The target is SarZ from Clostridium, a helix-turn-helix transcriptional regulator. The site is mostly helical, with a short stretch of loop, and it faces a 68-residue minibinder.

Target sequence: MNEKRATLIKLVNRLYRHTQAHLDVALEKFNLTSGMYPFILKLEQCEGISQNCISKMLKVDKAMSARTIKRLIELDYIRKEVDKDDSRAFRLYLTEKSRSIIPEIRREIWGWINIISNGLPDEEIDKVVDFLNNALINAQTYKDGNMEGEKIHGKCE

Starting binder: DRLMRRYTRYKRVQDAIADRIDDLAYGPDTSGAAQRELAALKELQARVDKAFDAFMDTFLAGKDPLDQ

Folding the sequences together gives this model.
């Protein structure tokens, strides 16, 4: 009987949709949507990764990822290079245009973080981040543990 | 511009449907009427999502708001 905890999933979903809607507005000046900017920020962390790799990292289906990357290339935010060593995967890189706007993208994200965390002390914000990180680990562990448990008791024996 | 306005309208519709689905799915009302509304909303969501996916082909394919 924990009706408060039952709203957890609803609250996460609604905050996500508010976040996406806010960033759609905030990044419109760059012709970017909330679905597009994560590709730019991910590449800042690891340039030269494949199109398939960034799709998996961002958890965007392959078809949508391909369309988004094509658009980002057309907007001159991303460049695609064919791997000379005979790879079916293309490698993705930022352009100088992307690098020039990344500070503003970050400012908009921080602005939103400040809005939604208003009235919370830093310690409480950190606890929320810790909770979310642990929840994500638990979700992944559960998925992996189902495979591990079955392997130990059924498949590998 | 026109493509961005359509994008925004799609997102608003998607969000409204998703918000109502979440209210019913995670709310206290388990009545048959609520379950029928939830099923209808999920069916509507699927149709809107399909239309949005088709629109995203146009939106992302270089018929972007930057094109006059």
């Amino acid at each position: 009987m924990n009706e408060k905890r039952a709203t957890l999933i609803k609250l996460v979903n609604r905050l996500y949709r508010h976040t996406q809607a806010h960033l759609d507005v905030a990044l419109e000046k760059f012709n970017l949507t909330s679905g597009m900017y994560p590709f730019i920020l991910k590449l800042e962390q690891c340039e030269g990764i494949s199109q398939n790799c960034i799709s998996k990292m961002l958890k965007v289906d392959k078809a949508m990822s391909a369309r988004t990357i094509k658009r980002l290339i057309e907007l001159d935010y991303i460049r695609k290079e064919v791997d000379k060593d005979d790879s079916r995967a293309f490698r993705l890189y930022l352009t100088e245009k992307s690098r020039s706007i990344i500070p503003e993208i970050r400012r908009e994200i921080w602005g939103w973080i400040n809005i939604i965390s208003n009235g919370l002390p830093d310690e409480e914000i950190d606890k929320v981040v810790d909770f979310l990180n642990n929840a994500l680990i638990n979700a992944q562990t559960y998925k992996d543990g189902n495979m591990e448990g079955e392997k130990i008791h059924g498949k590998c024996e | 511009d026109r493509l961005m306005r359509r994008y925004t309208r799609y997102k608003r519709v998607q969000d409204a449907i998703a918000d109502r689905i979440d209210d019913l799915a995670y709310g206290p009302d388990t009545s048959g009427a609520a379950q029928r509304e939830l099923a209808a909303l999920k069916e509507l969501q699927a149709r809107v999502d399909k239309a949005f996916d088709a629109f995203m082909d146009t939106f992302l394919a270089g018929k972007d708001p930057l094109d006059q």

The binder's first helix runs past target Lys10, Arg14 and Arg17 and reaches target Asp24 and Glu28, while its second meets target Met64, Arg67 and Arg71. All structures and binding effects here are computed predictions, not measurements. Each mutant is made from the template, the best binder so far.

Q: In the first helix, binder Tyr7 hydrogen-bonds to target Asp24 and rests against Thr33, while binder Asp23 forms salt bridges with target Lys10 and Arg14. Where does p.Tyr7His + p.Asp23Gln stand relative to the template?

A: Far behind, by prediction. No reliable pose emerges. A shorter ring and a lost charge could both contribute.

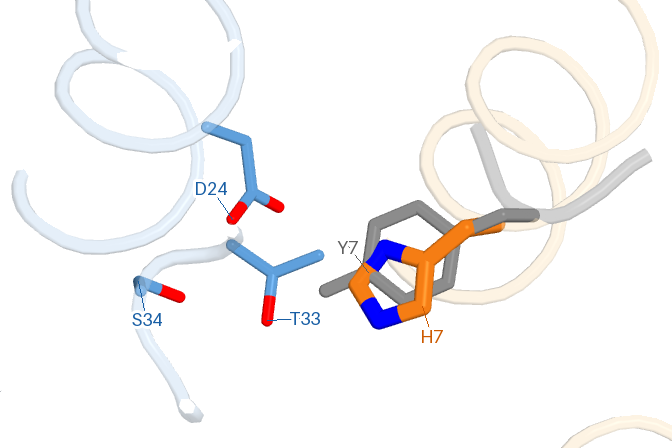
Binder p.Tyr7His with target Asp24, Thr33 and Ser34; the old side chain is gray, the new one orange and target residues blue. These views use one predicted model apiece and draw its polar contacts as dashes; only those that persist from model to model count as bonds in the text.

Q: On the same helix, binder Thr8 has no lasting contact, and Ala18 lies against target Arg17. Would p.Thr8Arg + p.Ala18Glu outcompete the template?

A: No, it is predicted to lose badly. Its placement is uncertain, and this pairing cannot separate the two mutations.

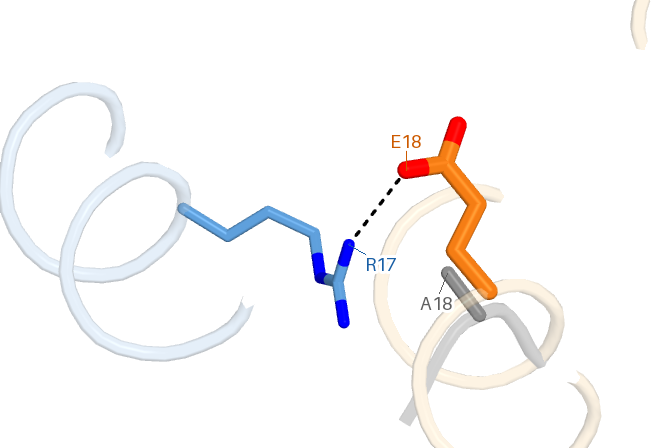
Binder p.Ala18Glu with target Arg17.

Q: Binder Leu60, in the second helix, nestles against target Arg67, Thr68 and Arg71. What is the expected effect of p.Leu60Thr?

A: It is expected to diminish binding. Threonine retains only target Arg67, and binder Met4 and Tyr7 lose their hold on target Glu28 and Asp24. The shorter, more polar side chain may let the whole binder shift.

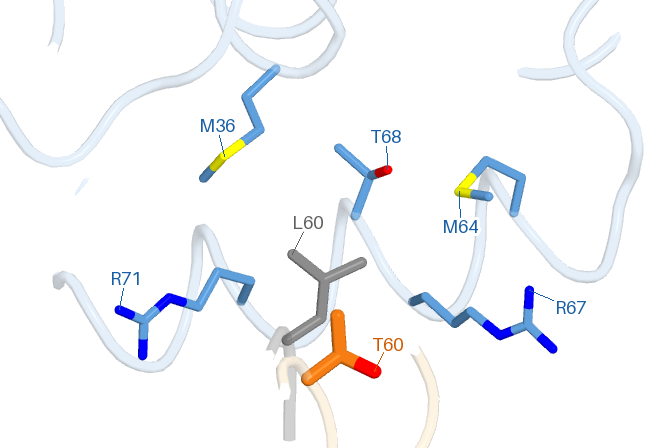
Binder p.Leu60Thr with target Met36, Met64, Arg67, Thr68 and Arg71.

Q: Binder Asp64 sits in a loop without a steady partner. Where does p.Asp64His stand?

A: About level in predicted binding, so the template stays. Histidine finds no steady partner either, which probably explains the indifference.

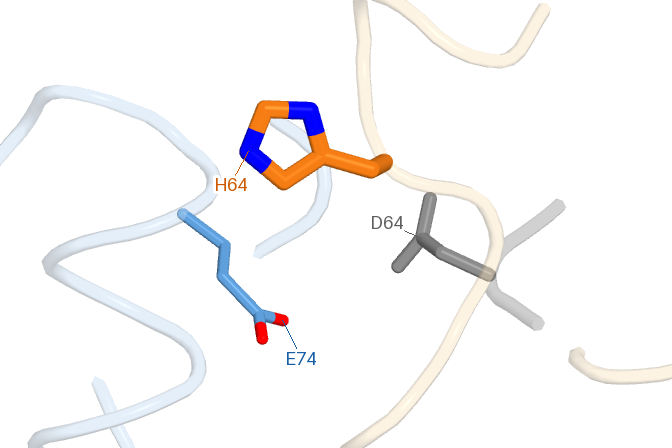
Binder p.Asp64His with target Glu74, the old binder overlaid on the new pose.

Q: Binder Ala18 touches target Arg17, and binder Asp23 pairs with target Lys10 and Arg14. Would p.Ala18Ser + p.Asp23Gln outcompete the template?

A: No, it is expected to lose heavily. No dependable complex appears. Neutralizing the acid may be costly, though serine's added hydroxyl cannot be cleared of blame.

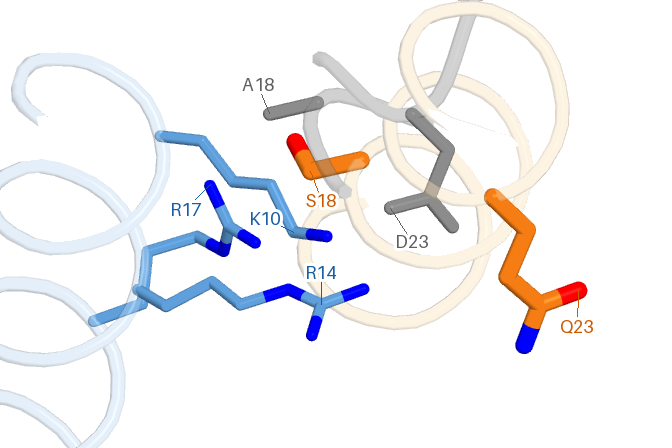
Binder p.Ala18Ser + p.Asp23Gln with target Lys10, Arg14 and Arg17.

Q: Binder Ala18 offers target Arg17 just a methyl group. What should p.Ala18Phe do to binding?

A: It is expected to diminish it greatly. The mutant cannot be placed reliably, suggesting that the ring lacks room where the helices meet.

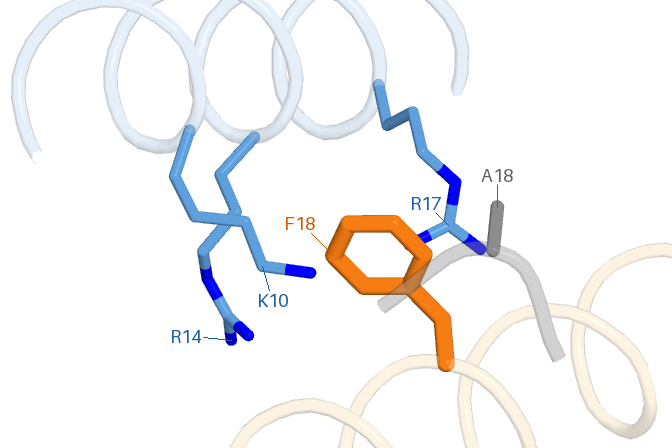
Binder p.Ala18Phe with target Lys10, Arg14 and Arg17.

Q: Binder Asp15, one turn away, also leans on target Arg17. Where does p.Asp15Glu stand?

A: Behind the template, as computed. Glutamate keeps both the charge and the contact, so the contacts do not explain the drop.

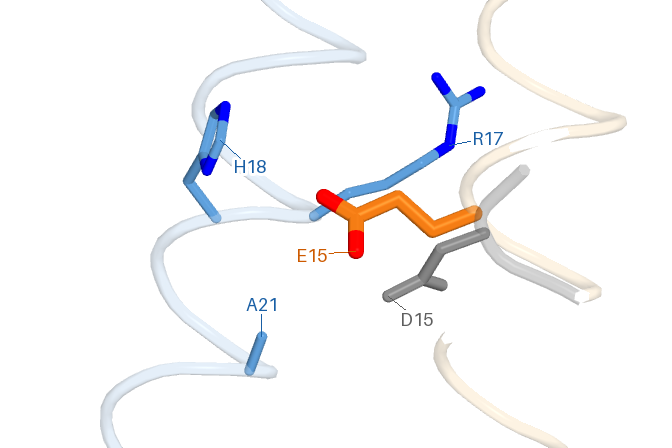
Binder p.Asp15Glu with target Arg17, His18 and Ala21.

Q: Binder Tyr7 engages target Asp24 and Thr33, and binder Asp15 meets target Arg17. Would p.Tyr7His + p.Asp15Glu outcompete the template?

A: No, it loses by a wide predicted margin and has no trustworthy pose. Since p.Asp15Glu alone costs less, histidine probably adds harm, perhaps by falling short of where tyrosine's hydroxyl reaches.

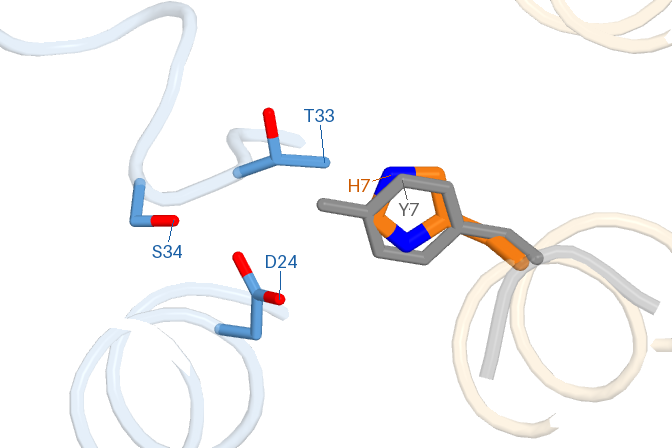
Binder p.Tyr7His with target Asp24, Thr33 and Ser34.

Q: Binder Ala18 adjoins the positively charged target Arg17. What is the expected effect of p.Ala18Glu alone?

A: Binding is expected to fall sharply. No convincing pose results, despite the complementary charge. As with phenylalanine, size is the likely obstacle.

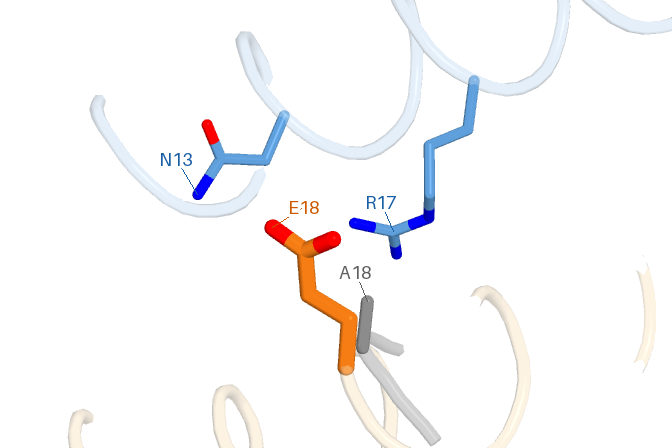
Binder p.Ala18Glu with target Asn13 and Arg17.

Q: Binder Asp19 forms salt bridges with target Arg14 and Arg17, plus a backbone hydrogen bond with the former. Binder Gly62, in a loop, grazes target Arg71 and Glu74. Where does p.Asp19Glu + p.Gly62Tyr stand?

A: Far behind in the prediction, with its position unresolved. The longer acid might misalign the salt bridges, or tyrosine might strain the loop.

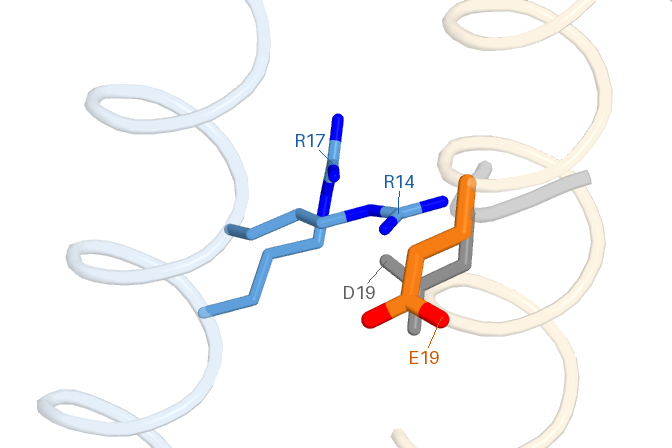
Binder p.Asp19Glu with target Arg14 and Arg17.

Q: Binder Asp53, in the second helix, makes a salt bridge and a backbone hydrogen bond with target Arg67. Would p.Asp53His outcompete the template?

A: Yes, it is predicted to, and it becomes the template. Histidine only brushes target Met64 and Arg67, so the contacts leave the gain unexplained. A modelled salt bridge is not always worth keeping.

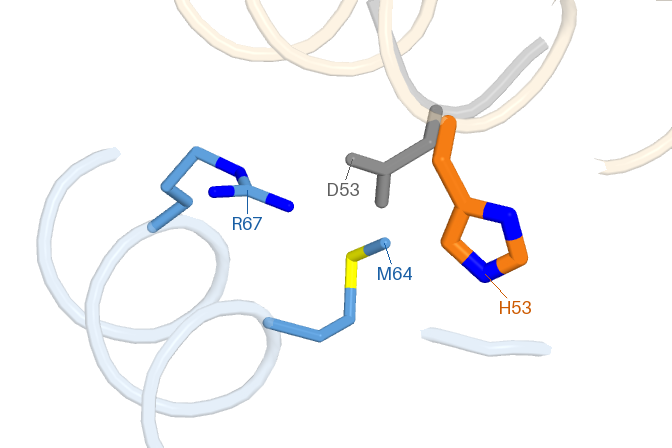
Binder p.Asp53His with target Met64 and Arg67.

Q: The binder's terminal Asp1 has no stable contact, and its second-helix Ala61 skims target Arg71 and Glu74. What should p.Asp1Asn + p.Ala61Ser do?

A: The pair is expected to enhance binding, and both are carried forward. Their own contacts are unchanged, but binder His53 gains a hydrogen bond to target Arg67. The benefit may be indirect, and neither mutation can claim it alone.

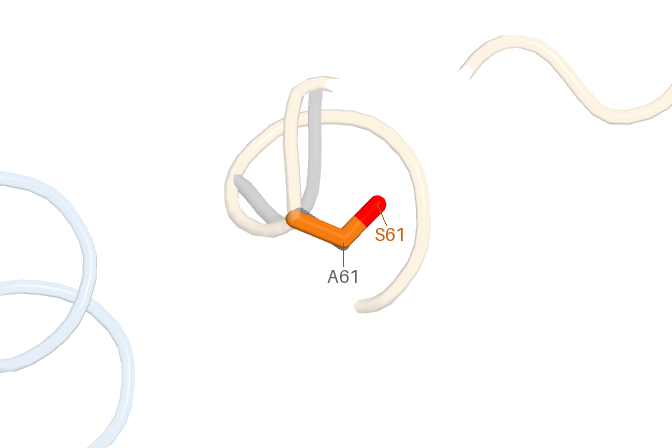
Binder p.Ala61Ser, with no target residue near enough to draw.

Q: Binder Gly62 now lightly touches target Arg71. Where does p.Gly62Glu stand?

A: Far behind the template, as modelled. Glutamate makes no lasting contact. The loop may need glycine's backbone freedom, which would also fit the earlier mutant with tyrosine here.

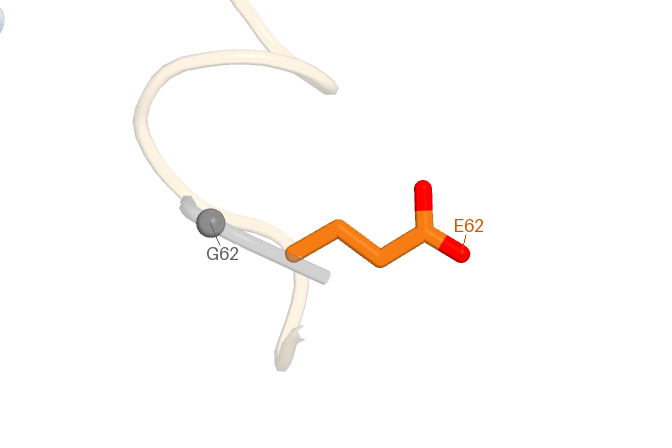
Binder p.Gly62Glu, the old binder overlaid on the new pose, with no target residue near enough to draw.

Q: Binder Ala18 meets target Arg17, and binder Tyr26, further along the first helix, covers target Ile9 and Lys10. Would p.Ala18Trp + p.Tyr26Asp outcompete the template?

A: No, it is predicted to fare far worse. No reliable arrangement is found. Crowding by tryptophan and the loss of tyrosine's packing surface are both plausible causes.

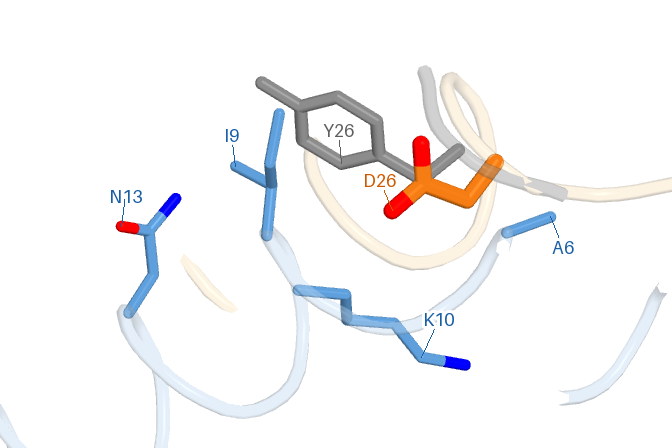
Binder p.Tyr26Asp with target Ala6, Ile9, Lys10 and Asn13, the mutant overlaid on the earlier design's pose.

Q: Binder Met4, early in the first helix, rests on target Glu28. What is the expected effect of p.Met4Trp?

A: It is expected to enhance binding, and this mutant becomes the template. Tryptophan keeps that contact and adds Asn31 and Thr33 in the target's loop. Its broad ring probably covers surface that methionine leaves open.

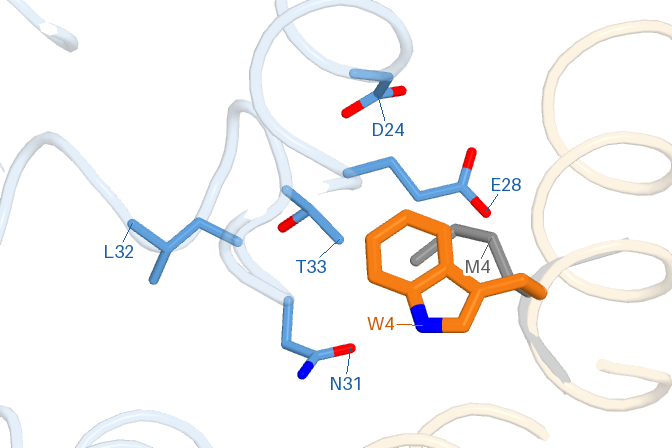
Binder p.Met4Trp with target Asp24, Glu28, Asn31, Leu32 and Thr33.

Q: Binder Tyr7 still hydrogen-bonds to target Asp24 and lies against both it and Thr33. Where does p.Tyr7Asn stand?

A: Far behind in predicted binding. Asparagine merely grazes target Thr33, and binder Asp57 loses its packing against target Arg67. Like histidine, asparagine can form hydrogen bonds but seems too short to replace tyrosine.

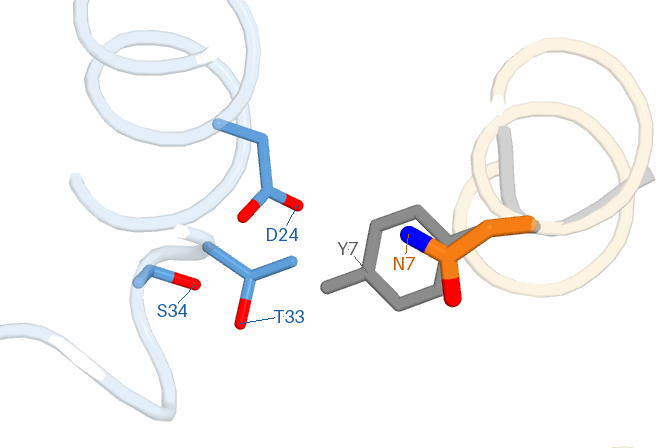
Binder p.Tyr7Asn with target Asp24, Thr33 and Ser34.

Q: Binder Asp23 bridges target Lys10 and Arg14, while binder Leu60 now sits against target Arg67 and Arg71. Would p.Asp23Gln + p.Leu60Phe outcompete the template?

A: No, it is expected to lose heavily. Phenylalanine adds target Met36 and Thr68 and a backbone hydrogen bond to Arg71. Glutamine, however, only brushes target Lys10, and binder Asp19 loses its packing and hydrogen bond with target Arg14. The lost charge pairing may outweigh the added contacts, although neither mutation is tested alone.

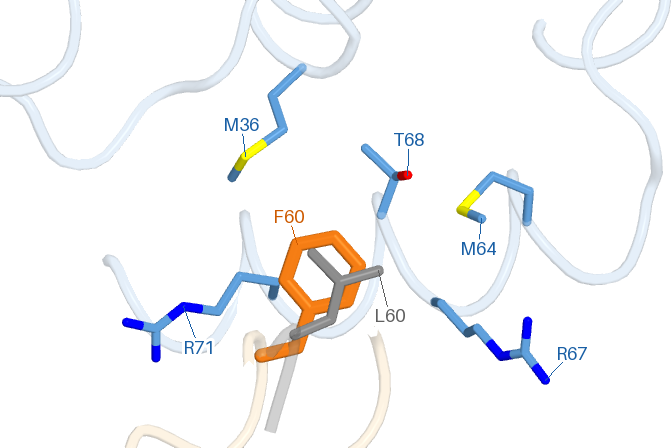
Binder p.Leu60Phe with target Met36, Met64, Arg67, Thr68 and Arg71.

The best design overall carries p.Asp1Asn + p.Met4Trp + p.Asp53His + p.Ala61Ser. It is predicted to bind far better than the start, with a confidently modelled interface.

Final binder: NRLWRRYTRYKRVQDAIADRIDDLAYGPDTSGAAQRELAALKELQARVDKAFHAFMDTFLSGKDPLDQ

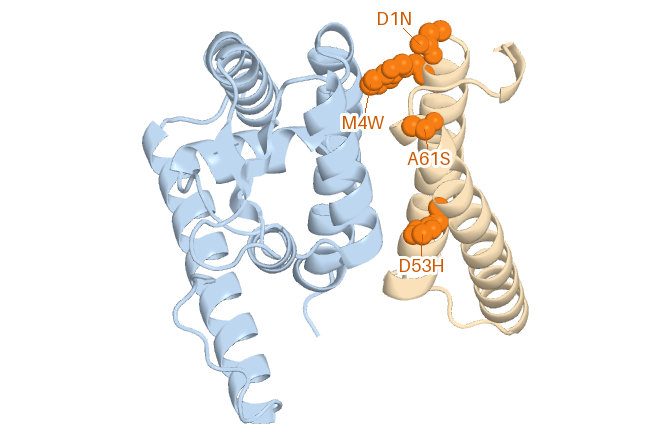
The final complex, with the target pale blue, the binder pale orange and side chains that differ from the start as orange spheres.

Against target Lys10, Arg14 and Arg17, the predictions favor a row of short acids: binder Asp15, Asp19, Asp22 and Asp23. Only Asp15 is tested alone, and Asp22 is supported by its contacts only. Within this row they favor a small Ala18, with Tyr26 packing just beyond. Near the target's loop, they favor large aromatics, binder Trp4 for breadth and Tyr7 for its reach to target Asp24.

On the binder's second helix, Met56, Phe59 and Leu60 supply hydrophobic packing, and Asp57 pairs with target Arg67. Histidine is preferred to aspartate at binder position 53, and glycine appears to suit position 62. The predictions argue against adding bulk at binder position 18, shortening 7 or 60, lengthening 15 and, less certainly, removing the charge at 23.